# Mutations at a minibinder interface with a Paenibacillus OmpR/PhoB-type domain

## The starting design

The starting design is a 64-residue minibinder directed at an OmpR/PhoB-type domain-containing protein from Paenibacillus. The structures and effects described here are all computed predictions, not measurements.

Target sequence: MKINFNSIRILEEVIVGKNLSFHFAGHYIVRNGEVNLLTLTENKLLVFFITNIGKRISIKEIIKYMEKHSLYCSEQNLYVYISRLRKKLENDPKNPEFLINMRPGYIFLLENSNEHTT

Starting binder sequence: QSKREIVKQFINLVPVVGDHENAEELKELAKKLKTSKDPKEFQKLLEELRKLLREVLEELIEKN

Predicted structure:
Amino acid sequence: MKINFNSIRILEEVIVGKNLSFHFAGHYIVRNGEVNLLTLTENKLLVFFITNIGKRISIKEIIKYMEKHSLYCSEQNLYVYISRLRKKLENDPKNPEFLINMRPGYIFLLENSNEHTT
Amino acid sequence: QSKREIVKQFINLVPVVGDHENAEELKELAKKLKTSKDPKEFQKLLEELRKLLREVLEELIEKN
């Protein structure tokens, strides 16, 4: 018996940008064909951002969400989590295009919201 | 971020839930969001969609 990958994998895949996808059930990102594993904390945080596309999420809201999921999160370690996510998501983590600072927090955007290349 | 672009992004997310029992409710929220012209109604529908989608994704992750 052979497992059909096309329907399940496609349905559990969020296209974030060109050659960039988030596989939330599998806890990984694929960027330019390369698999980047996410920790449990990173995966939960990215789901939170994905479901809030276009909405500024405050640091307090992020901490409350992580606490709801029994994951320790402070302002200090949130900075580390954001940095780690950017290294996996962004072409240049120093100049993010998906996970962007928006005081007093962050906003997540998909590539189509920033696209003007045609 | 334009209203139209945000709706497009959310509509593109709905299929990732597959045959989940709430998939039809997600589709209905997305349809209402596409045609909503009242800013207050738009914002309310968008928050409903965000909450439901997050709940569904979290459930899918938990089962795997």

The binder sits on the target through helices 1 and 3. In helix 1, Phe10, Leu13 and Val16 cover a surface that includes target Val14, Phe24, Ile50, Thr51 and Ile53. Helix 3 runs from a salt bridge between Glu47 and target Lys55, past target Thr51 and Tyr65, to a cluster of Leu57, Leu60 and Ile61 around target Phe24. Mutations are numbered on the binder, and each mutant is made from and compared with the running best, initially this design.

## Helix 3 and the loop after helix 1

With p.Gly18Lys and p.Ile61Leu, computed binding goes down sharply. Loop residue Gly18 only grazes target Leu11, while Ile61 packs against target Phe24, and the mutant has no reliable placement on the target. The loop may need glycine's flexibility, or the contact with Phe24 may need isoleucine's shape.

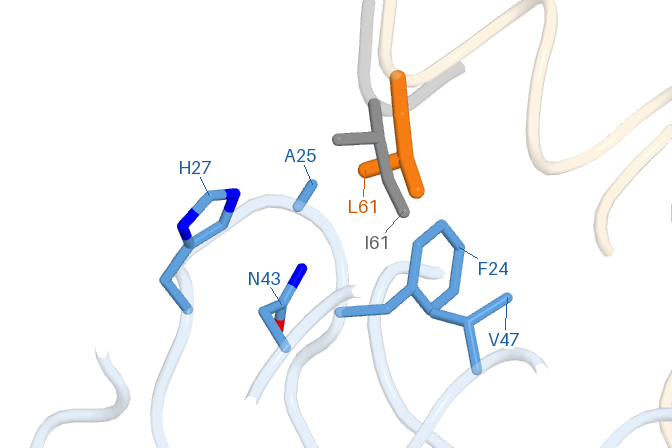
Position 61 in p.Ile61Leu beside target Phe24, His27 and Val47, with the old side chain gray, the new one orange and target residues blue. Dashes in these pictures mark polar contacts in a single prediction; the description keeps to bonds found in a majority of the models.

The mutant carrying p.Arg50Lys and p.Arg54Leu is a far poorer predicted binder. In the running best, Arg50 lies on target Thr51, Asn52 and Lys55 and hydrogen-bonds to the backbone of target Ile53, while Arg54 rests on target Phe48, Thr51 and Tyr65. Lysine keeps the charge but lacks arginine's flat, multi-donor guanidinium group. With no dependable complex to inspect, the loss cannot be divided between the mutations.

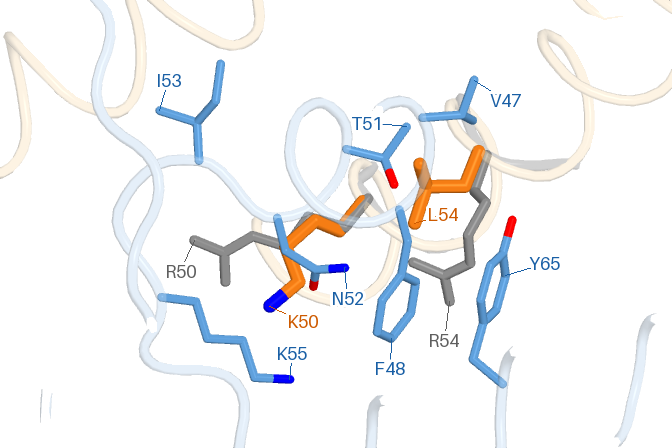
The p.Arg50Lys and p.Arg54Leu mutant, overlaid on the earlier pose, near target Phe48, Thr51, Lys55 and Tyr65.

## Helix 1 and the C-terminal end

Combining p.Phe10Lys, p.Pro15Thr and p.Asn64Thr sends computed binding far down. Before mutation, Phe10 covers target Thr51 and Ile53, Pro15 brushes target Leu11, and Asn64 lies against target Ala25. The mutant's position is uncertain. Replacing an aromatic ring with a charge on a largely nonpolar surface is one plausible cause.

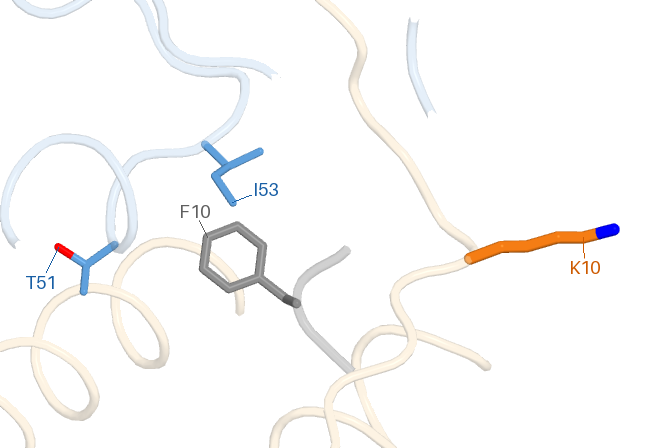
The p.Phe10Lys substitution, overlaid on the earlier pose, beside target Thr51 and Ile53.

With p.Val16Ala alone, computed binding goes up. Valine packs on target Val14 and Phe24, whereas alanine only grazes target Asn6, and the binder shifts. Gln9 and Leu13 lose their packing on target Ile53 and Ile50, respectively. In exchange, Arg50 gains hydrogen bonds to the backbone of target Thr51 and Asn52 and moves away from the like charge of target Lys55, and the Ile61 backbone bonds to target His27. The smaller side chain seems to let helix 3 seat better. This mutant becomes the running best.

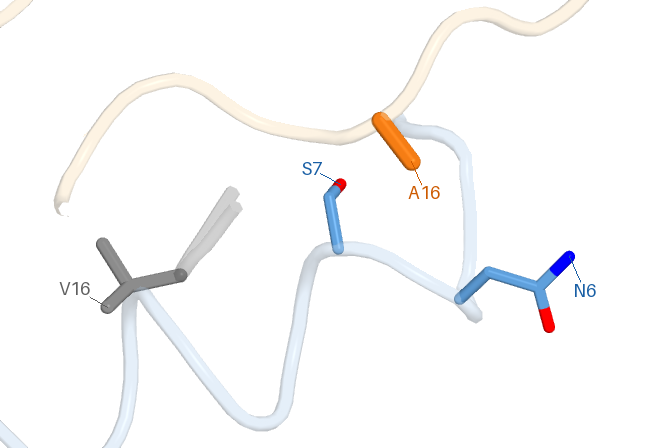
The p.Val16Ala substitution near target Asn6 and Ser7, with the old binder overlaid on the new pose.

A much poorer predicted binder results from p.Phe10Leu, p.Leu13Asn and p.Glu62Arg, and it finds no settled position. The mutations shrink the side chain on target Thr51 and Ile53, put a polar amide where leucine meets target Val14, and reverse the charge that forms a salt bridge with target Lys44. Any of these could account for the loss.

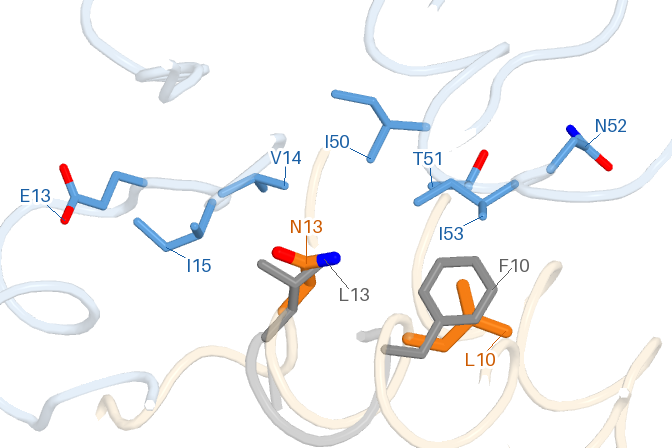
The p.Leu13Asn and p.Phe10Leu substitutions near target Val14, Ile50, Thr51 and Ile53.

## Binder position 54 and helix 1

For p.Asn12Thr with p.Arg54Gly, computed binding drops steeply, and no credible complex emerges. Asn12 has no steady target contact, but Arg54 packs on target Phe48, Thr51 and Tyr65 and hydrogen-bonds to Thr51. Glycine can supply none of this and also tends to destabilize helices, although Thr12 may share the responsibility.

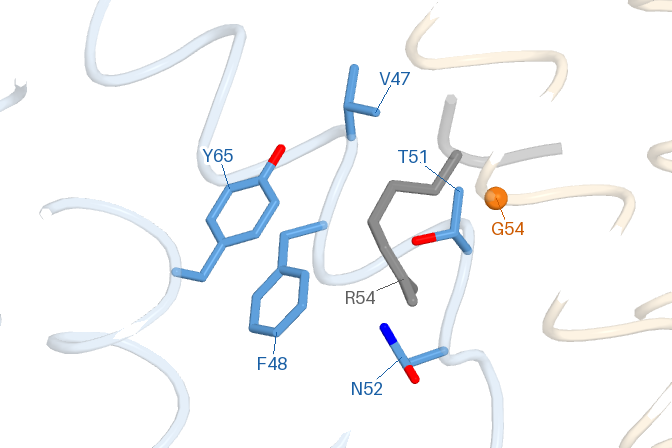
The p.Arg54Gly substitution opposite target Phe48, Thr51 and Tyr65.

On its own, p.Arg54Leu gives a far poorer predicted binder. Leucine still packs on target Phe48, Thr51 and Tyr65, but cannot hydrogen-bond to Thr51. The binder shifts, and although Leu60 gains packing on target Phe24, Arg50 returns toward target Lys55. The hydrogen bonds from Arg50 to the backbone of target Thr51 and Asn52, and from Ile61 to target His27, disappear, which probably contributes to the loss.

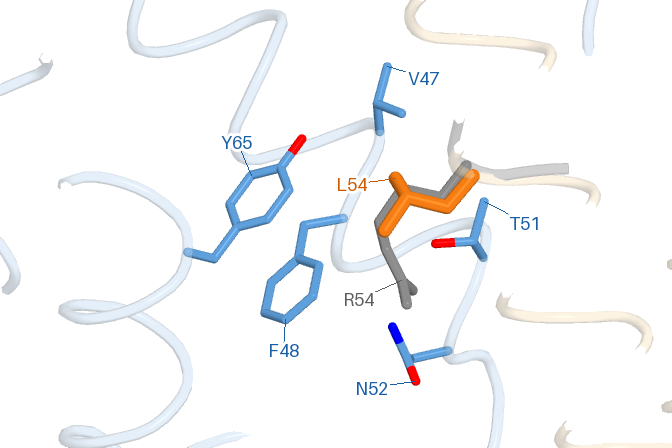
The p.Arg54Leu substitution among target Val47, Phe48, Thr51 and Tyr65.

When p.Pro15Ala accompanies p.Arg54Leu, computed binding goes up. Ala15, like proline, only brushes target Leu11, but the pose changes and Leu54 now reaches target Val47 as well as Phe48, Thr51 and Tyr65. Leu13 regains target Ile50 and Leu60 packs on target Phe24. Arg50 loses its bond to target Asn52 and approaches target Lys55, yet the Ile61 bond to target His27 survives.

Only Ala15 separates this mutant from the preceding one. Removing proline may relax helix 1 enough for leucine to fit its nonpolar site, though Ala15 is not tested alone. Both mutations enter the running best.

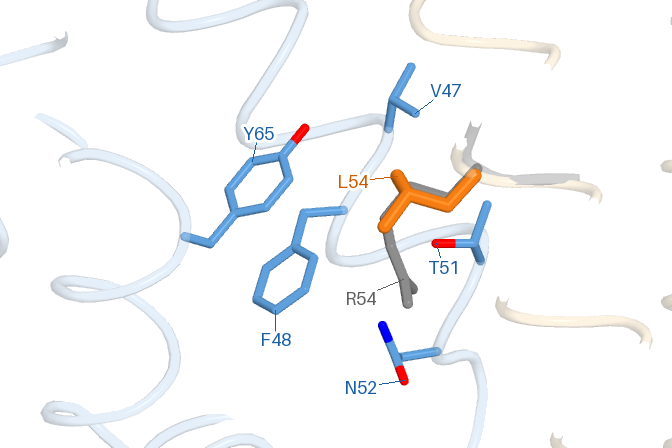
The p.Arg54Leu substitution in the Ala15 mutant, near target Val47, Phe48, Thr51 and Tyr65.

Together, p.Gln1Phe and p.Leu54Thr push computed binding far down and leave the binder without a reliable position. Gln1 only skims target Gly54, Leu109 and Leu110. The likelier cause is Thr54, which is shorter and more polar than the leucine lying on target Val47, Phe48 and Tyr65, but the mutations are not separated.

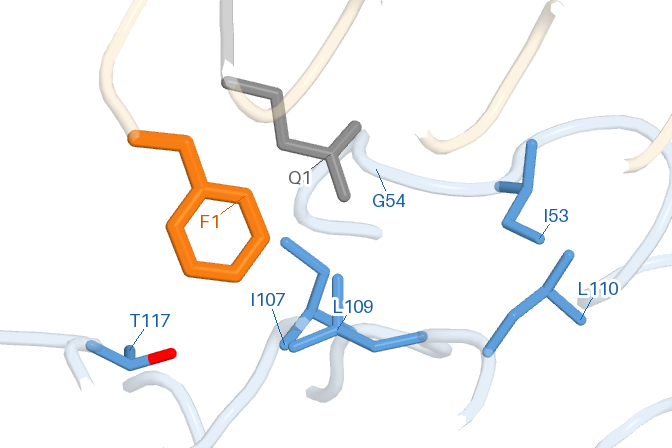
The p.Gln1Phe substitution near target Gly54, Leu109 and Leu110.

## Around target Thr51 and Lys55

Computed binding is essentially unchanged by p.Phe10Tyr, p.Ala16Gly and p.Leu53Tyr. Tyr10 replaces packing on target Thr51 with hydrogen bonds to the backbone of target Thr51 and Ile53. Gly16 loses alanine's light contact with target Val14 and Phe24, while Tyr53 packs on target Thr51 as leucine does. Elsewhere, Leu13 trades target Ile50 for Leu110, and both Glu47 and Arg50 lose their charge interactions with target Lys55. Gains and losses may cancel, and the running best stays as it is.

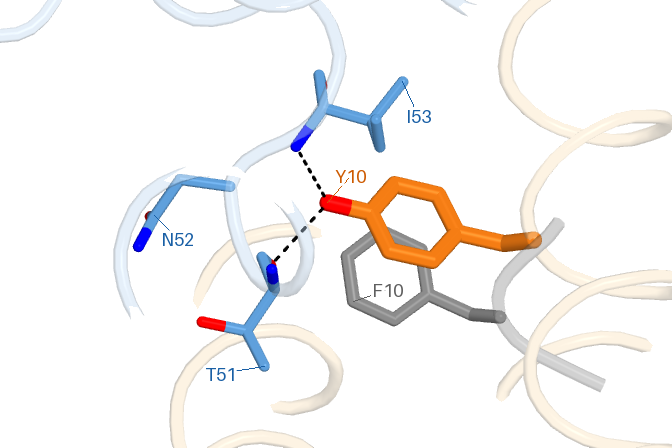
The p.Phe10Tyr substitution beside target Thr51, Asn52 and Ile53.

The pair p.Glu47Met and p.Arg50Glu makes a much poorer predicted binder, with no dependable pose. Glu50 might seem a good partner for target Lys55, but it cannot donate arginine's hydrogen bond to the backbone of target Ile53. Met47 also gives up the existing salt bridge to Lys55.

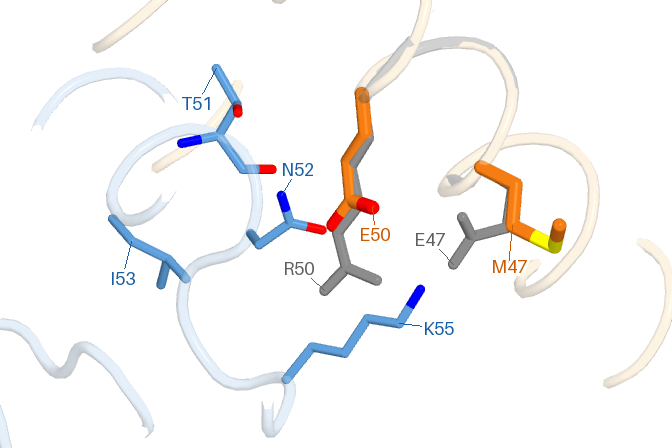
The p.Arg50Glu and p.Glu47Met mutant, overlaid on the earlier pose, near target Ile53 and Lys55.

With p.Leu13Ile, p.Glu47Asp and p.Arg50Asn, computed binding again falls a long way, and the placement is uncertain. Asp47 and Asn50 may be too short to reach target Lys55 and the backbone of target Ile53. Ile13 also changes the shape presented to target Val14 and Ile50.

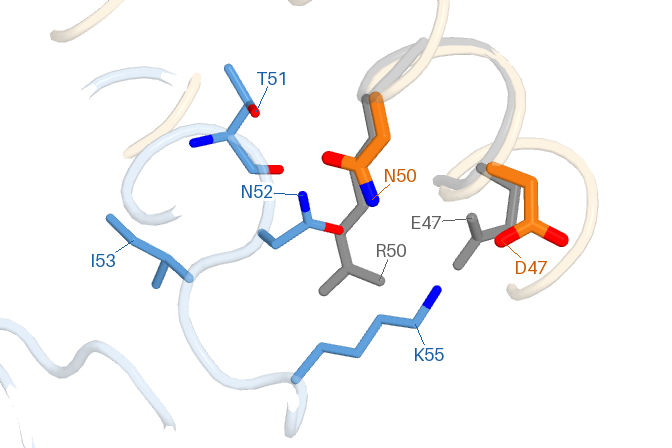
The p.Arg50Asn and p.Glu47Asp mutant, overlaid on the earlier pose, near target Asn52, Ile53 and Lys55.

## The acidic residues late in helix 3

A far poorer predicted binder comes from p.Gly18Tyr with p.Glu62Asn, and its pose is unresolved. Neutral asparagine cannot keep the salt bridge to target Lys44, and tyrosine adds bulk where Gly18 grazes target Leu11. Positions 18 and 62 each appear in an earlier large loss, but neither is changed alone.

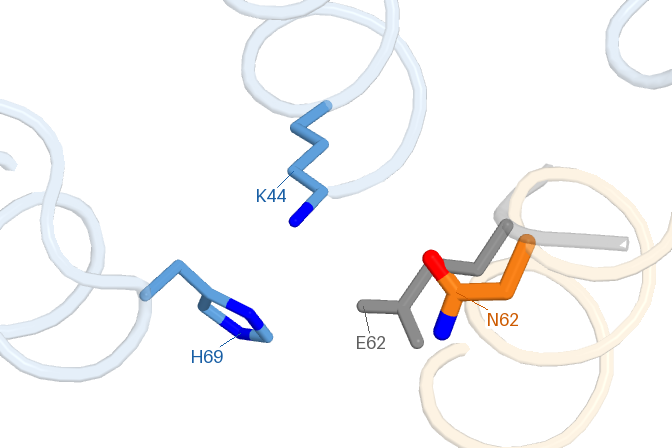
The p.Glu62Asn substitution, overlaid on the earlier pose, near target Lys44 and His69.

Introducing p.Leu54Glu and p.Glu58Asp lowers computed binding greatly, leaving no trustworthy complex. Glu54 would place a negative charge against target Val47 and Phe48, where leucine packs. Asp58 may fall short of the hydrogen bonds that glutamate makes to target Tyr65 and His69.

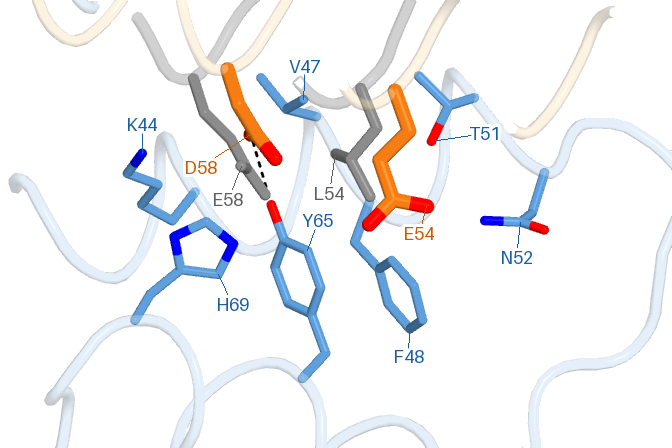
The p.Leu54Glu and p.Glu58Asp substitutions opposite target Val47, Phe48, Tyr65 and His69.

## The periphery and target Phe24

The single mutation p.Asn12Thr yields a much poorer predicted binder. Neither residue touches the target steadily, and the only contact lost is Ile61 packing on target Asn43. The contacts do not explain so large an effect, though a β-branched side chain may disturb helix 1.

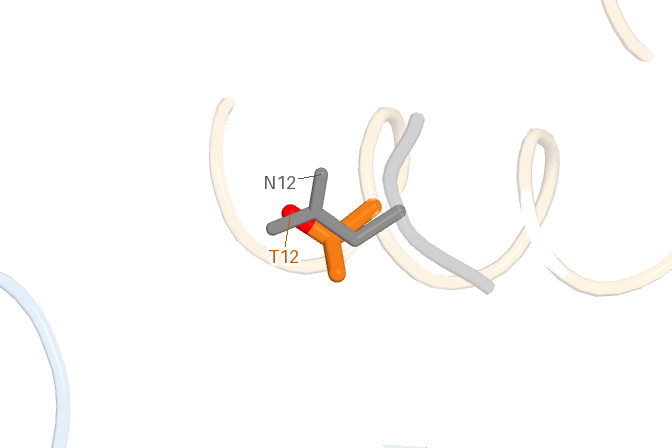
The p.Asn12Thr substitution, with no target residue close enough to be drawn.

With p.Asp19Lys, p.Lys44Arg and p.Leu60Ile, computed binding goes up. Binder positions 19 and 44 have no steady target contact before or after. Ile60 keeps leucine's contact with target Phe24 and adds target Ala25, while Ala16 now packs on Phe24 too. Closer packing around this ring is a plausible explanation, but no single mutation can be credited. All three join the running best.

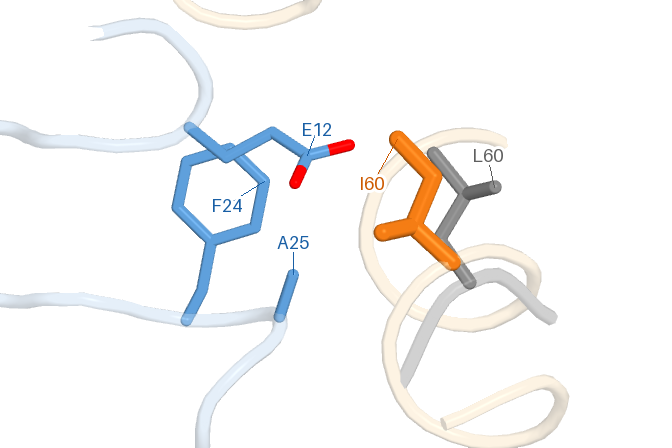
The p.Leu60Ile substitution near target Glu12, Phe24 and Ala25.

## The resulting interface

The best design overall carries p.Pro15Ala, p.Val16Ala, p.Asp19Lys, p.Lys44Arg, p.Arg54Leu and p.Leu60Ile. It is a far better predicted binder than the starting design, and its interface is modelled with confidence.

Final binder sequence: QSKREIVKQFINLVAAVGKHENAEELKELAKKLKTSKDPKEFQRLLEELRKLLLEVLEEIIEKN

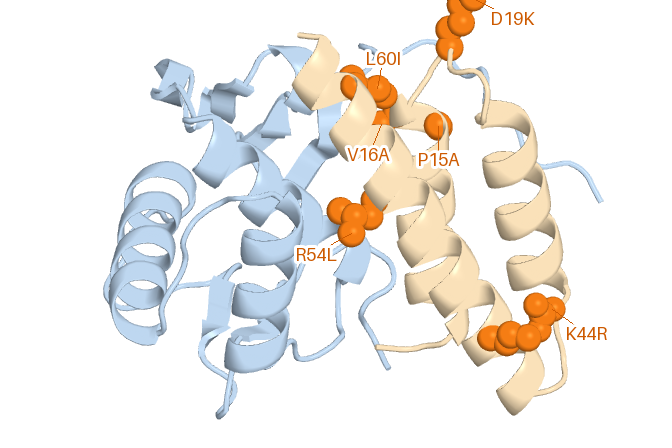
The final complex, with the target pale blue, the binder pale orange and side chains that differ from the start as orange spheres.

## What the target wants from a binder

The predictions favor a nonpolar center. Binder Leu57, Ile60 and Ile61 gather around target Phe24, and Phe10 and Leu13 cover target Thr51, Val14 and Ile50. Alanine is preferred to valine at binder position 16. Leucine suits position 54, against target Val47, Phe48 and Tyr65, when paired with Ala15; with Pro15, arginine does much better.

Around this center, the predictions favor long polar side chains on the binder: Arg50 for the target backbone at Thr51 and Ile53, Glu47 for target Lys55, Glu58 for target Tyr65 and His69, and Glu62 for target Lys44.

Threonine at binder position 12 is to be avoided, despite its lack of direct contact. Shortening, neutralizing or reversing the charged side chains, replacing Gly18, and placing glycine, threonine or glutamate at position 54 all accompany large predicted losses. These warnings are less certain, because each comes from mutants with more than one change.